Designing a minibinder against dephospho-CoA kinase

The starting design is an 80-residue minibinder that lays two helices and part of a sheet against its target, dephospho-CoA kinase from Lactobacillaceae.

Target sequence: MRIIGITGGIASGKSTVSNYLIRCGYSVVDADHVARQVVAPGTRGLKKIVQTFGPQILTDDGRLDRQKLGQVVFNSPNQLQRLNEILQPLIRQEIIRQLTALQRTDHQLIFLDAPLLFEQHYDTLCDLVMVVVVSPAIQLKRLMKRNQLTVEQAEARIKSQLPLGTKKTLADLVIDNDSTIARTEQQVQQWLDNVQ

Starting design: VSPDLLTLTVTNDGDHISGEVELADPDDMSDEEVEAVIANLDAAMLFMSVGAGPGDIDSKVDFLEQARAAIARLRERLAQ

Computed backbone of the complex, before any changes:
Amino acid sequence: MRIIGITGGIASGKSTVSNYLIRCGYSVVDADHVARQVVAPGTRGLKKIVQTFGPQILTDDGRLDRQKLGQVVFNSPNQLQRLNEILQPLIRQEIIRQLTALQRTDHQLIFLDAPLLFEQHYDTLCDLVMVVVVSPAIQLKRLMKRNQLTVEQAEARIKSQLPLGTKKTLADLVIDNDSTIARTEQQVQQWLDNVQ
Amino acid sequence: VSPDLLTLTVTNDGDHISGEVELADPDDMSDEEVEAVIANLDAAMLFMSVGAGPGDIDSKVDFLEQARAAIARLRERLAQ
């Protein structure tokens, strides 16, 4: 039984890898989905947020109003930290709960898809880490199209990221998404064949 | 965290949340200031994770990428 963390670099297209794994029948815990779950209506997370920031951060139908919460927390560093103190343990506890539940089934590999894998220390929940990367040329093209950036803006974002060598040091497996979807999926399949 | 060290701009047009990260030169910060800015960036990234709707995916990913890059620069500065 192994837990494999998945994260990606700038404009890497990590979803290509996650989608392939789901199609193969593997269980993928999506950390972004968990983050939304812990603040859904009726949850302890939403109750704590309302107790801290007031009911005005709710929509009329009782969901979290992202714009109103953002206005409160981004105007004050202390309020942003209060939000983080509520969210961080709840999200982590729910990830652990879902991973533990999956480990009790007949699963040999379980995947944790987390954009913030290293930043939130979810890598400590994983046995191995997979990083999806693309070449700088592909990063530039995708970033400009995806976010409607000028060349200068996209280059600045790429220059700010961790160097490729540093990402390889943090990863047990590097998947290259430079070429076709089929080539990327072939890399994933070769690794799956080796560990099973 | 002083606005001179870190500016976070989060825009919500109803269906879309987007964000920009503007970071001062880490070499101009004290170690205490660097750590405070990292904590703010961590919290902002987590907010974007809970706040993003289906139409926000590219904007959320862009903000997270900017924040991760800023944190990497700050941590490199602390390691000097």

The binder's first helix sets Leu46 and Phe47 into a largely hydrophobic target surface that includes Phe74, Leu83 and Leu87. Its second helix is more polar, pairing charged side chains with the target's Asp32, Glu119, Arg146 and Arg157. All structures and outcomes here are computed, not measured. Each trial is compared with the reference, the best design up to that point.

1. Problem: What does Ala43Ile do in the binder's first helix? Solution: Predicted affinity falls sharply, so alanine stays. Ala43 rests against the target's Leu80 and Asn84, whereas the isoleucine variant cannot be placed reliably on the target. A branched side chain probably needs more room than this spot offers.

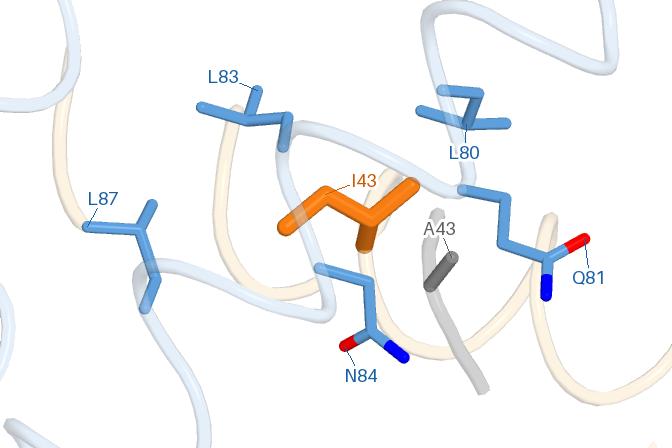
Ala43Ile, with the old side chain in gray, the new one in orange, and target Leu80, Gln81, Leu83, Asn84 and Leu87 in blue. Throughout, dashed lines are the polar contacts of just the one model drawn; the description keeps to bonds found in a majority of the models.

2. Problem: How does Val1Gln, at the binder's N-terminus, fare? Solution: Predicted binding is essentially unchanged, and the reference stands. Either side chain only grazes target Pro77, so its polarity seems to matter little.

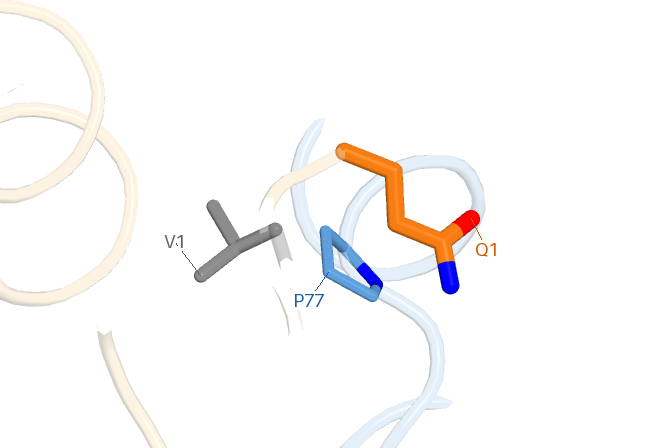
Val1Gln beside target Pro77.

3. Problem: What follows from Leu8Lys in the binder's first strand? Solution: Predicted affinity holds level, and leucine remains. Both residues lie against target Phe74, suggesting that the hydrocarbon stem of lysine can stand in for leucine.

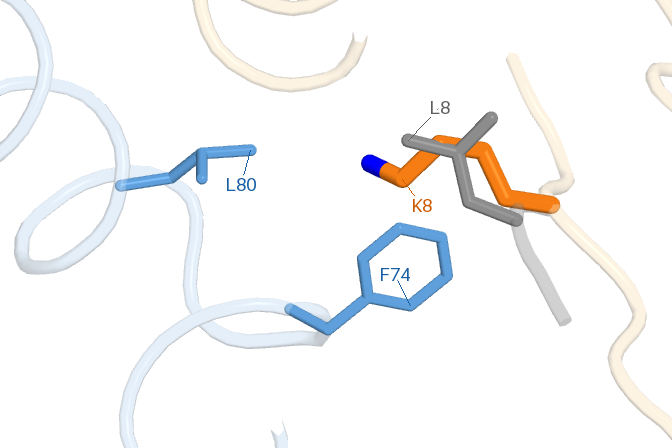
Leu8Lys with target Phe74 and Leu80.

4. Problem: What if Ile17Val in the second strand accompanies Leu46Pro in the first helix? Solution: Predicted binding is about the same, and neither is kept. Val17 meets target Arg66, which isoleucine hardly reaches. Pro46 trades leucine's contacts with target Asn84, Leu87, Gln88 and Ile91 for Gln120. Gains may offset losses, but the two effects cannot be separated.

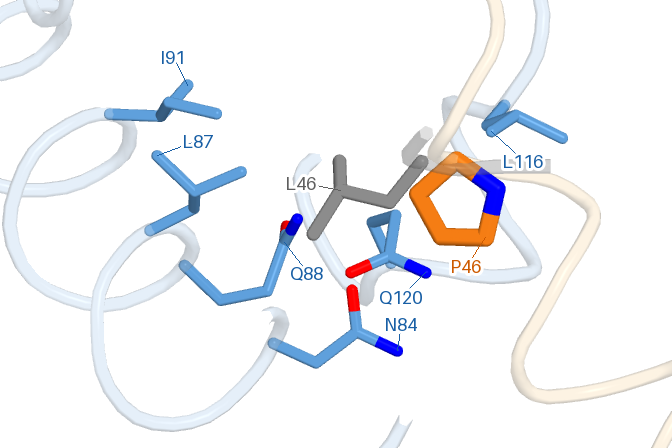
Leu46Pro among target Asn84, Leu87, Gln88, Ile91, Leu116 and Gln120.

5. Problem: What does Val61Glu do in the second helix? Solution: Predicted affinity rises, and this variant becomes the reference. Valine only brushes target Arg146, while glutamate forms a salt bridge with it. An added negative charge plausibly suits this arginine-bearing patch.

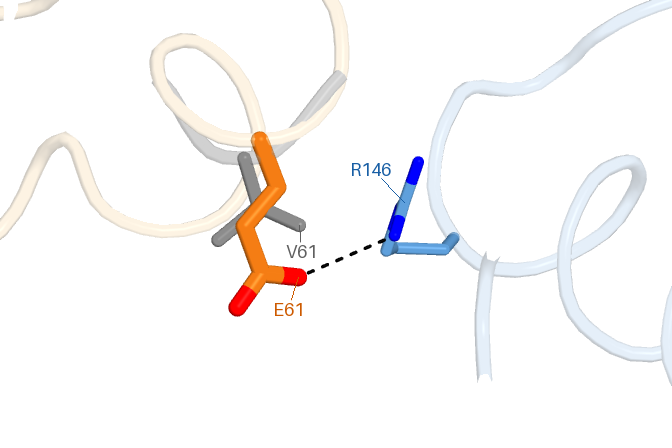
Val61Glu beside target Arg146.

6. Problem: How does the nearby substitution Asp58Gln fare? Solution: Predicted binding is reduced, so aspartate stays. Both side chains lean on target Arg146, but the backbone hydrogen bond from binder position 58 to target Asn147 disappears, as does the contact of binder Leu46 with target Gln120. These losses may account for the decline.

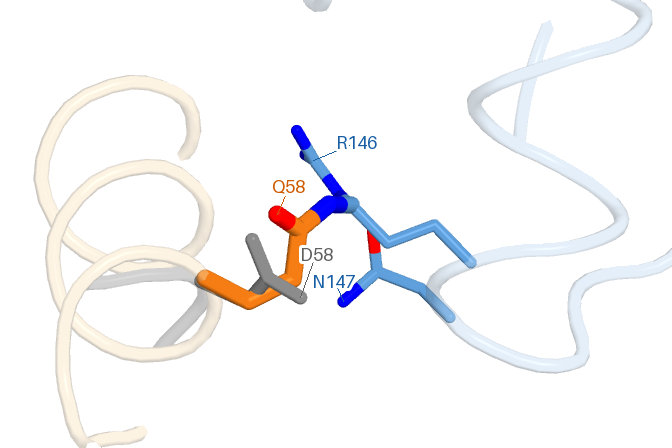
Asp58Gln with target Arg146 and Asn147.

7. Problem: What follows from Asn12Trp in the first strand? Solution: Predicted affinity rises steeply, and Trp12 joins Glu61 in the reference. Asparagine touches only target Gln67, whereas tryptophan spreads across Arg66, Gln67 and Gly70. Its broad ring probably buries more of this target helix, where glycine leaves the surface open.

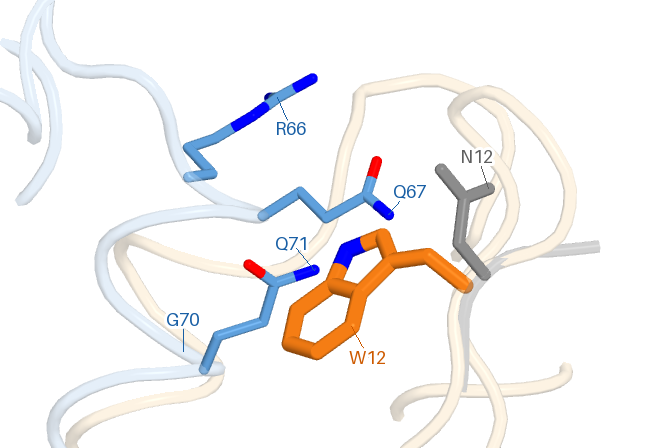
Asn12Trp with target Arg66, Gln67, Gly70 and Gln71.

8. Problem: What if Asp62Gln and Glu65Met enter the second helix together? Solution: Predicted affinity falls, and both are dropped. Gln62 hydrogen-bonds to target Asn147 but loses the salt bridge to Arg157. Met65 touches target Ile10 and Arg157 but gives up the salt bridge to Arg146 and a hydrogen bond to the Ala11 backbone. Removing both acids beside these arginines may be the cost, though neither substitution can be blamed alone.

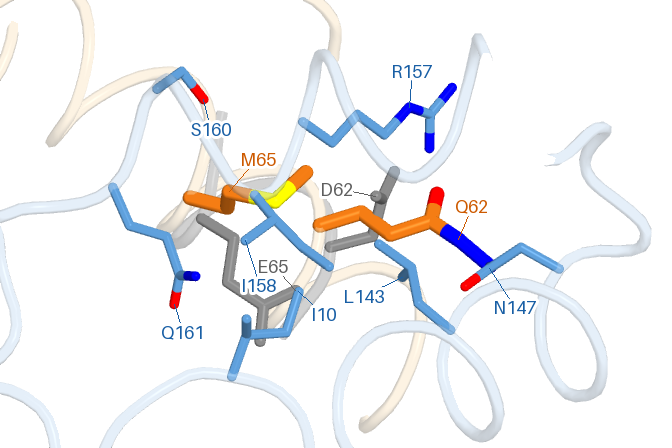
Asp62Gln and Glu65Met amid target residues including Ile10, Asn147 and Arg157.

9. Problem: What does Asp58Trp do in the same helix? Solution: Predicted binding hardly moves, and the reference stands. Like aspartate, tryptophan lies against target Arg146 and keeps the backbone hydrogen bond to Asn147. Set beside the glutamine result, this suggests that backbone placement matters more here than charge.

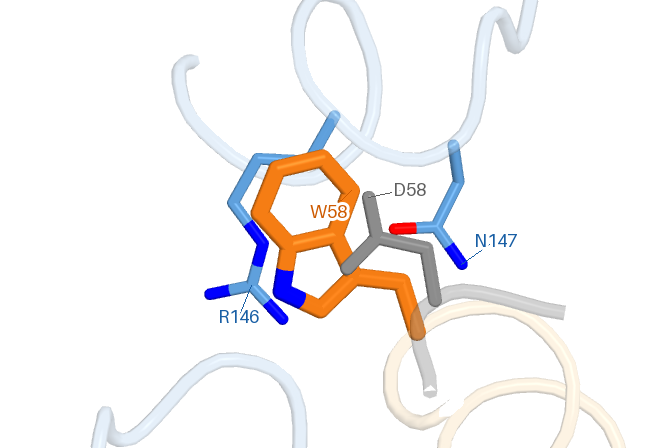
Asp58Trp with target Arg146 and Asn147.

10. Problem: How does Phe47Val, in the first helix, fare? Solution: Predicted affinity stays about level, so the reference is retained. Valine loses target Leu69, Gly70 and Val73, keeps Phe74 and Leu83, and adds Leu80. The binder's Val1 and Asn40 also gain contact with target Pro77, which may compensate for the missing ring.

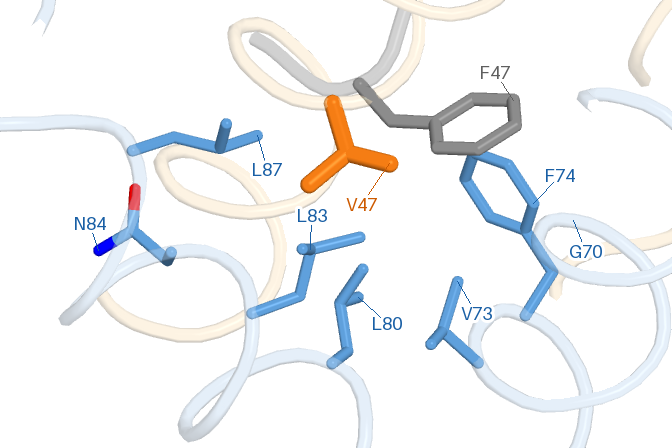
Phe47Val among target residues including Gly70, Val73, Phe74, Leu80 and Leu83.

11. Problem: What if Phe47Val comes with Gly51Leu, one helical turn along? Solution: Predicted binding is improved, and both enter the reference. Val47 sits as in the previous trial, while Leu51 rests against target Arg66, which glycine scarcely reaches. Since Phe47Val alone is neutral, the gain points to leucine, at least alongside Val47, perhaps because it covers the arginine's hydrocarbon stem.

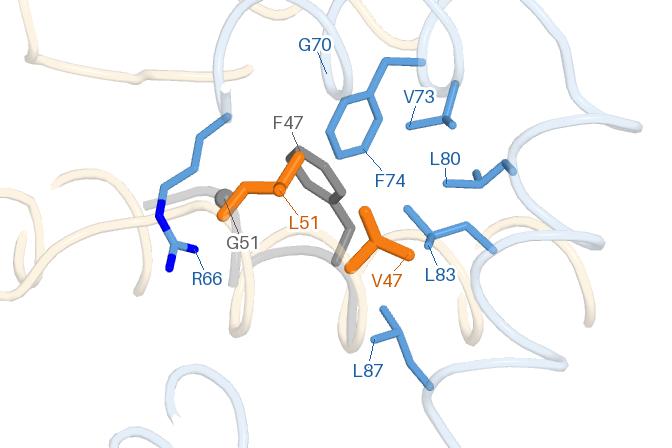
Phe47Val and Gly51Leu with target residues including Arg66, Phe74, Leu80 and Leu83.

12. Problem: What follows from Asp62Leu in the second helix? Solution: Predicted binding is effectively unchanged, and aspartate remains. Leucine forfeits the salt bridge to target Arg157 but nestles among Ile10, Asn147, Leu149 and Arg157. Nonpolar contact appears to make up for the lost charge pair.

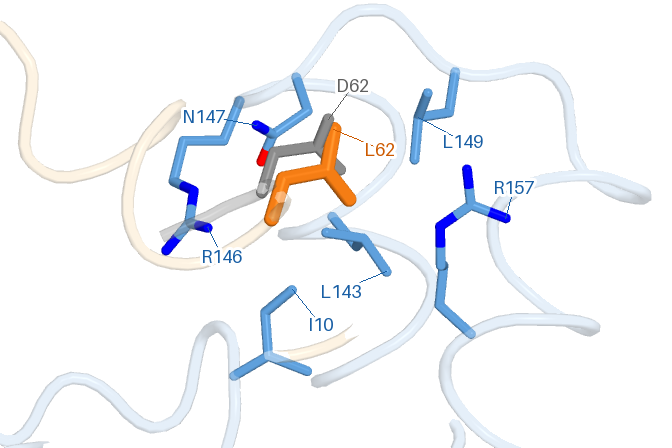
Asp62Leu among target Ile10, Leu143, Arg146, Asn147, Leu149 and Arg157.

13. Problem: How do Val1Lys at the N-terminus and Ala69Glu in the second helix fare together? Solution: Predicted affinity is much as before, and neither is adopted. Lys1 loses valine's contact with target Pro77 and finds no lasting partner. Glu69 keeps alanine's contact with target Ser160, adding Ala156 and a salt bridge to Arg157. The effects may cancel, or both may be small.

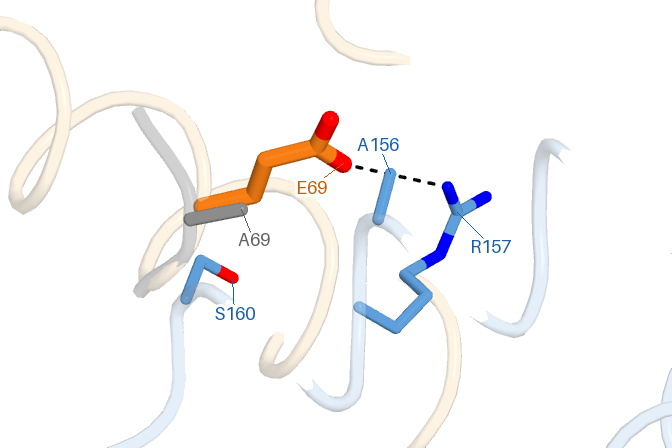
Ala69Glu with target Ala156, Arg157 and Ser160.

14. Problem: What does Glu65Tyr do in the second helix? Solution: Predicted binding shows no clear change, so glutamate stays. In this reference, Glu65 touches only target Ile10. Tyrosine also reaches target Gly9 and Arg157 and hydrogen-bonds to the Gly8 backbone. The contacts do not explain why no gain follows.

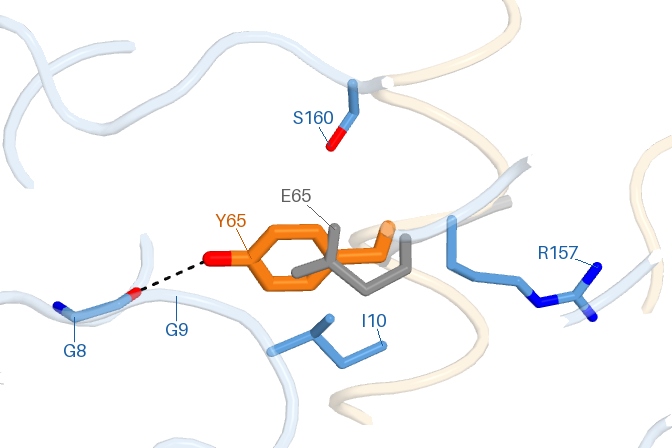
Glu65Tyr with target Gly8, Gly9, Ile10, Arg157 and Ser160.

15. Problem: What follows from Arg68Asn, one turn further on? Solution: Predicted affinity holds steady, and arginine remains. Arg68 forms a salt bridge with target Glu119 and a hydrogen bond to the Pro115 backbone. Asparagine instead touches and hydrogen-bonds to Glu119, apparently an adequate replacement.

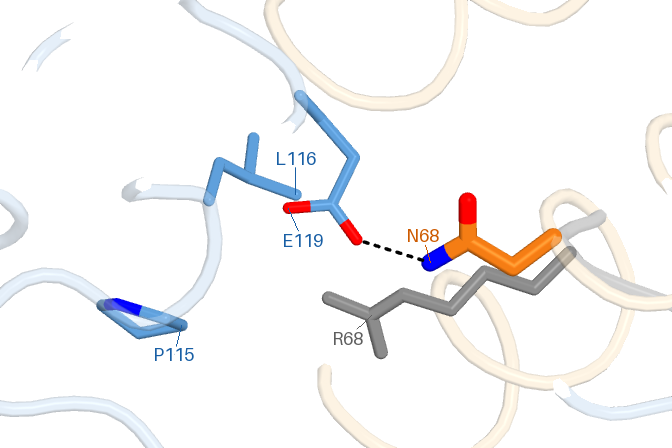
Arg68Asn with target Pro115, Leu116 and Glu119.

The best design overall comes from trial 11 and carries Asn12Trp, Phe47Val, Gly51Leu and Val61Glu. Its interface is modelled with confidence, and its predicted binding is greatly improved over the start.

Final design: VSPDLLTLTVTWDGDHISGEVELADPDDMSDEEVEAVIANLDAAMLVMSVLAGPGDIDSKEDFLEQARAAIARLRERLAQ

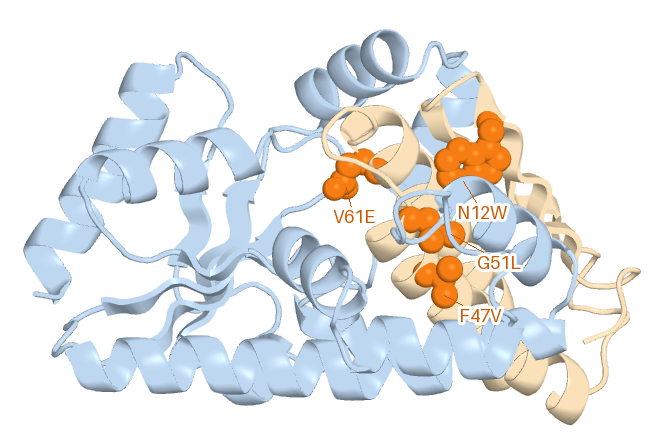
The final complex, with the target in pale blue, the binder in pale orange, and side chains that differ from the start as orange spheres.

What, then, does this target want? The predictions favor hydrophobic cover around target Arg66 and Gln67, supplied by a broad aromatic at binder position 12 and leucine at 51. Nearby, the binder's Leu8, Val10, Val47 and Met48 gather around target Phe74, and position 47 accepts either phenylalanine or valine. Binder position 43 is best left small, as isoleucine there brings the largest predicted loss.

Facing target Arg146 and Arg157, the predictions favor an acidic second helix that includes Glu61, although its salt bridge does not persist in the final model. Binder position 62 tolerates leucine and 65 tolerates tyrosine, each tried singly, but replacing both acids with glutamine and methionine is disfavored. So is glutamine at binder position 58, where the backbone bond to target Asn147 seems worth preserving. Along this helix, extra contacts alone do not reliably raise predicted affinity.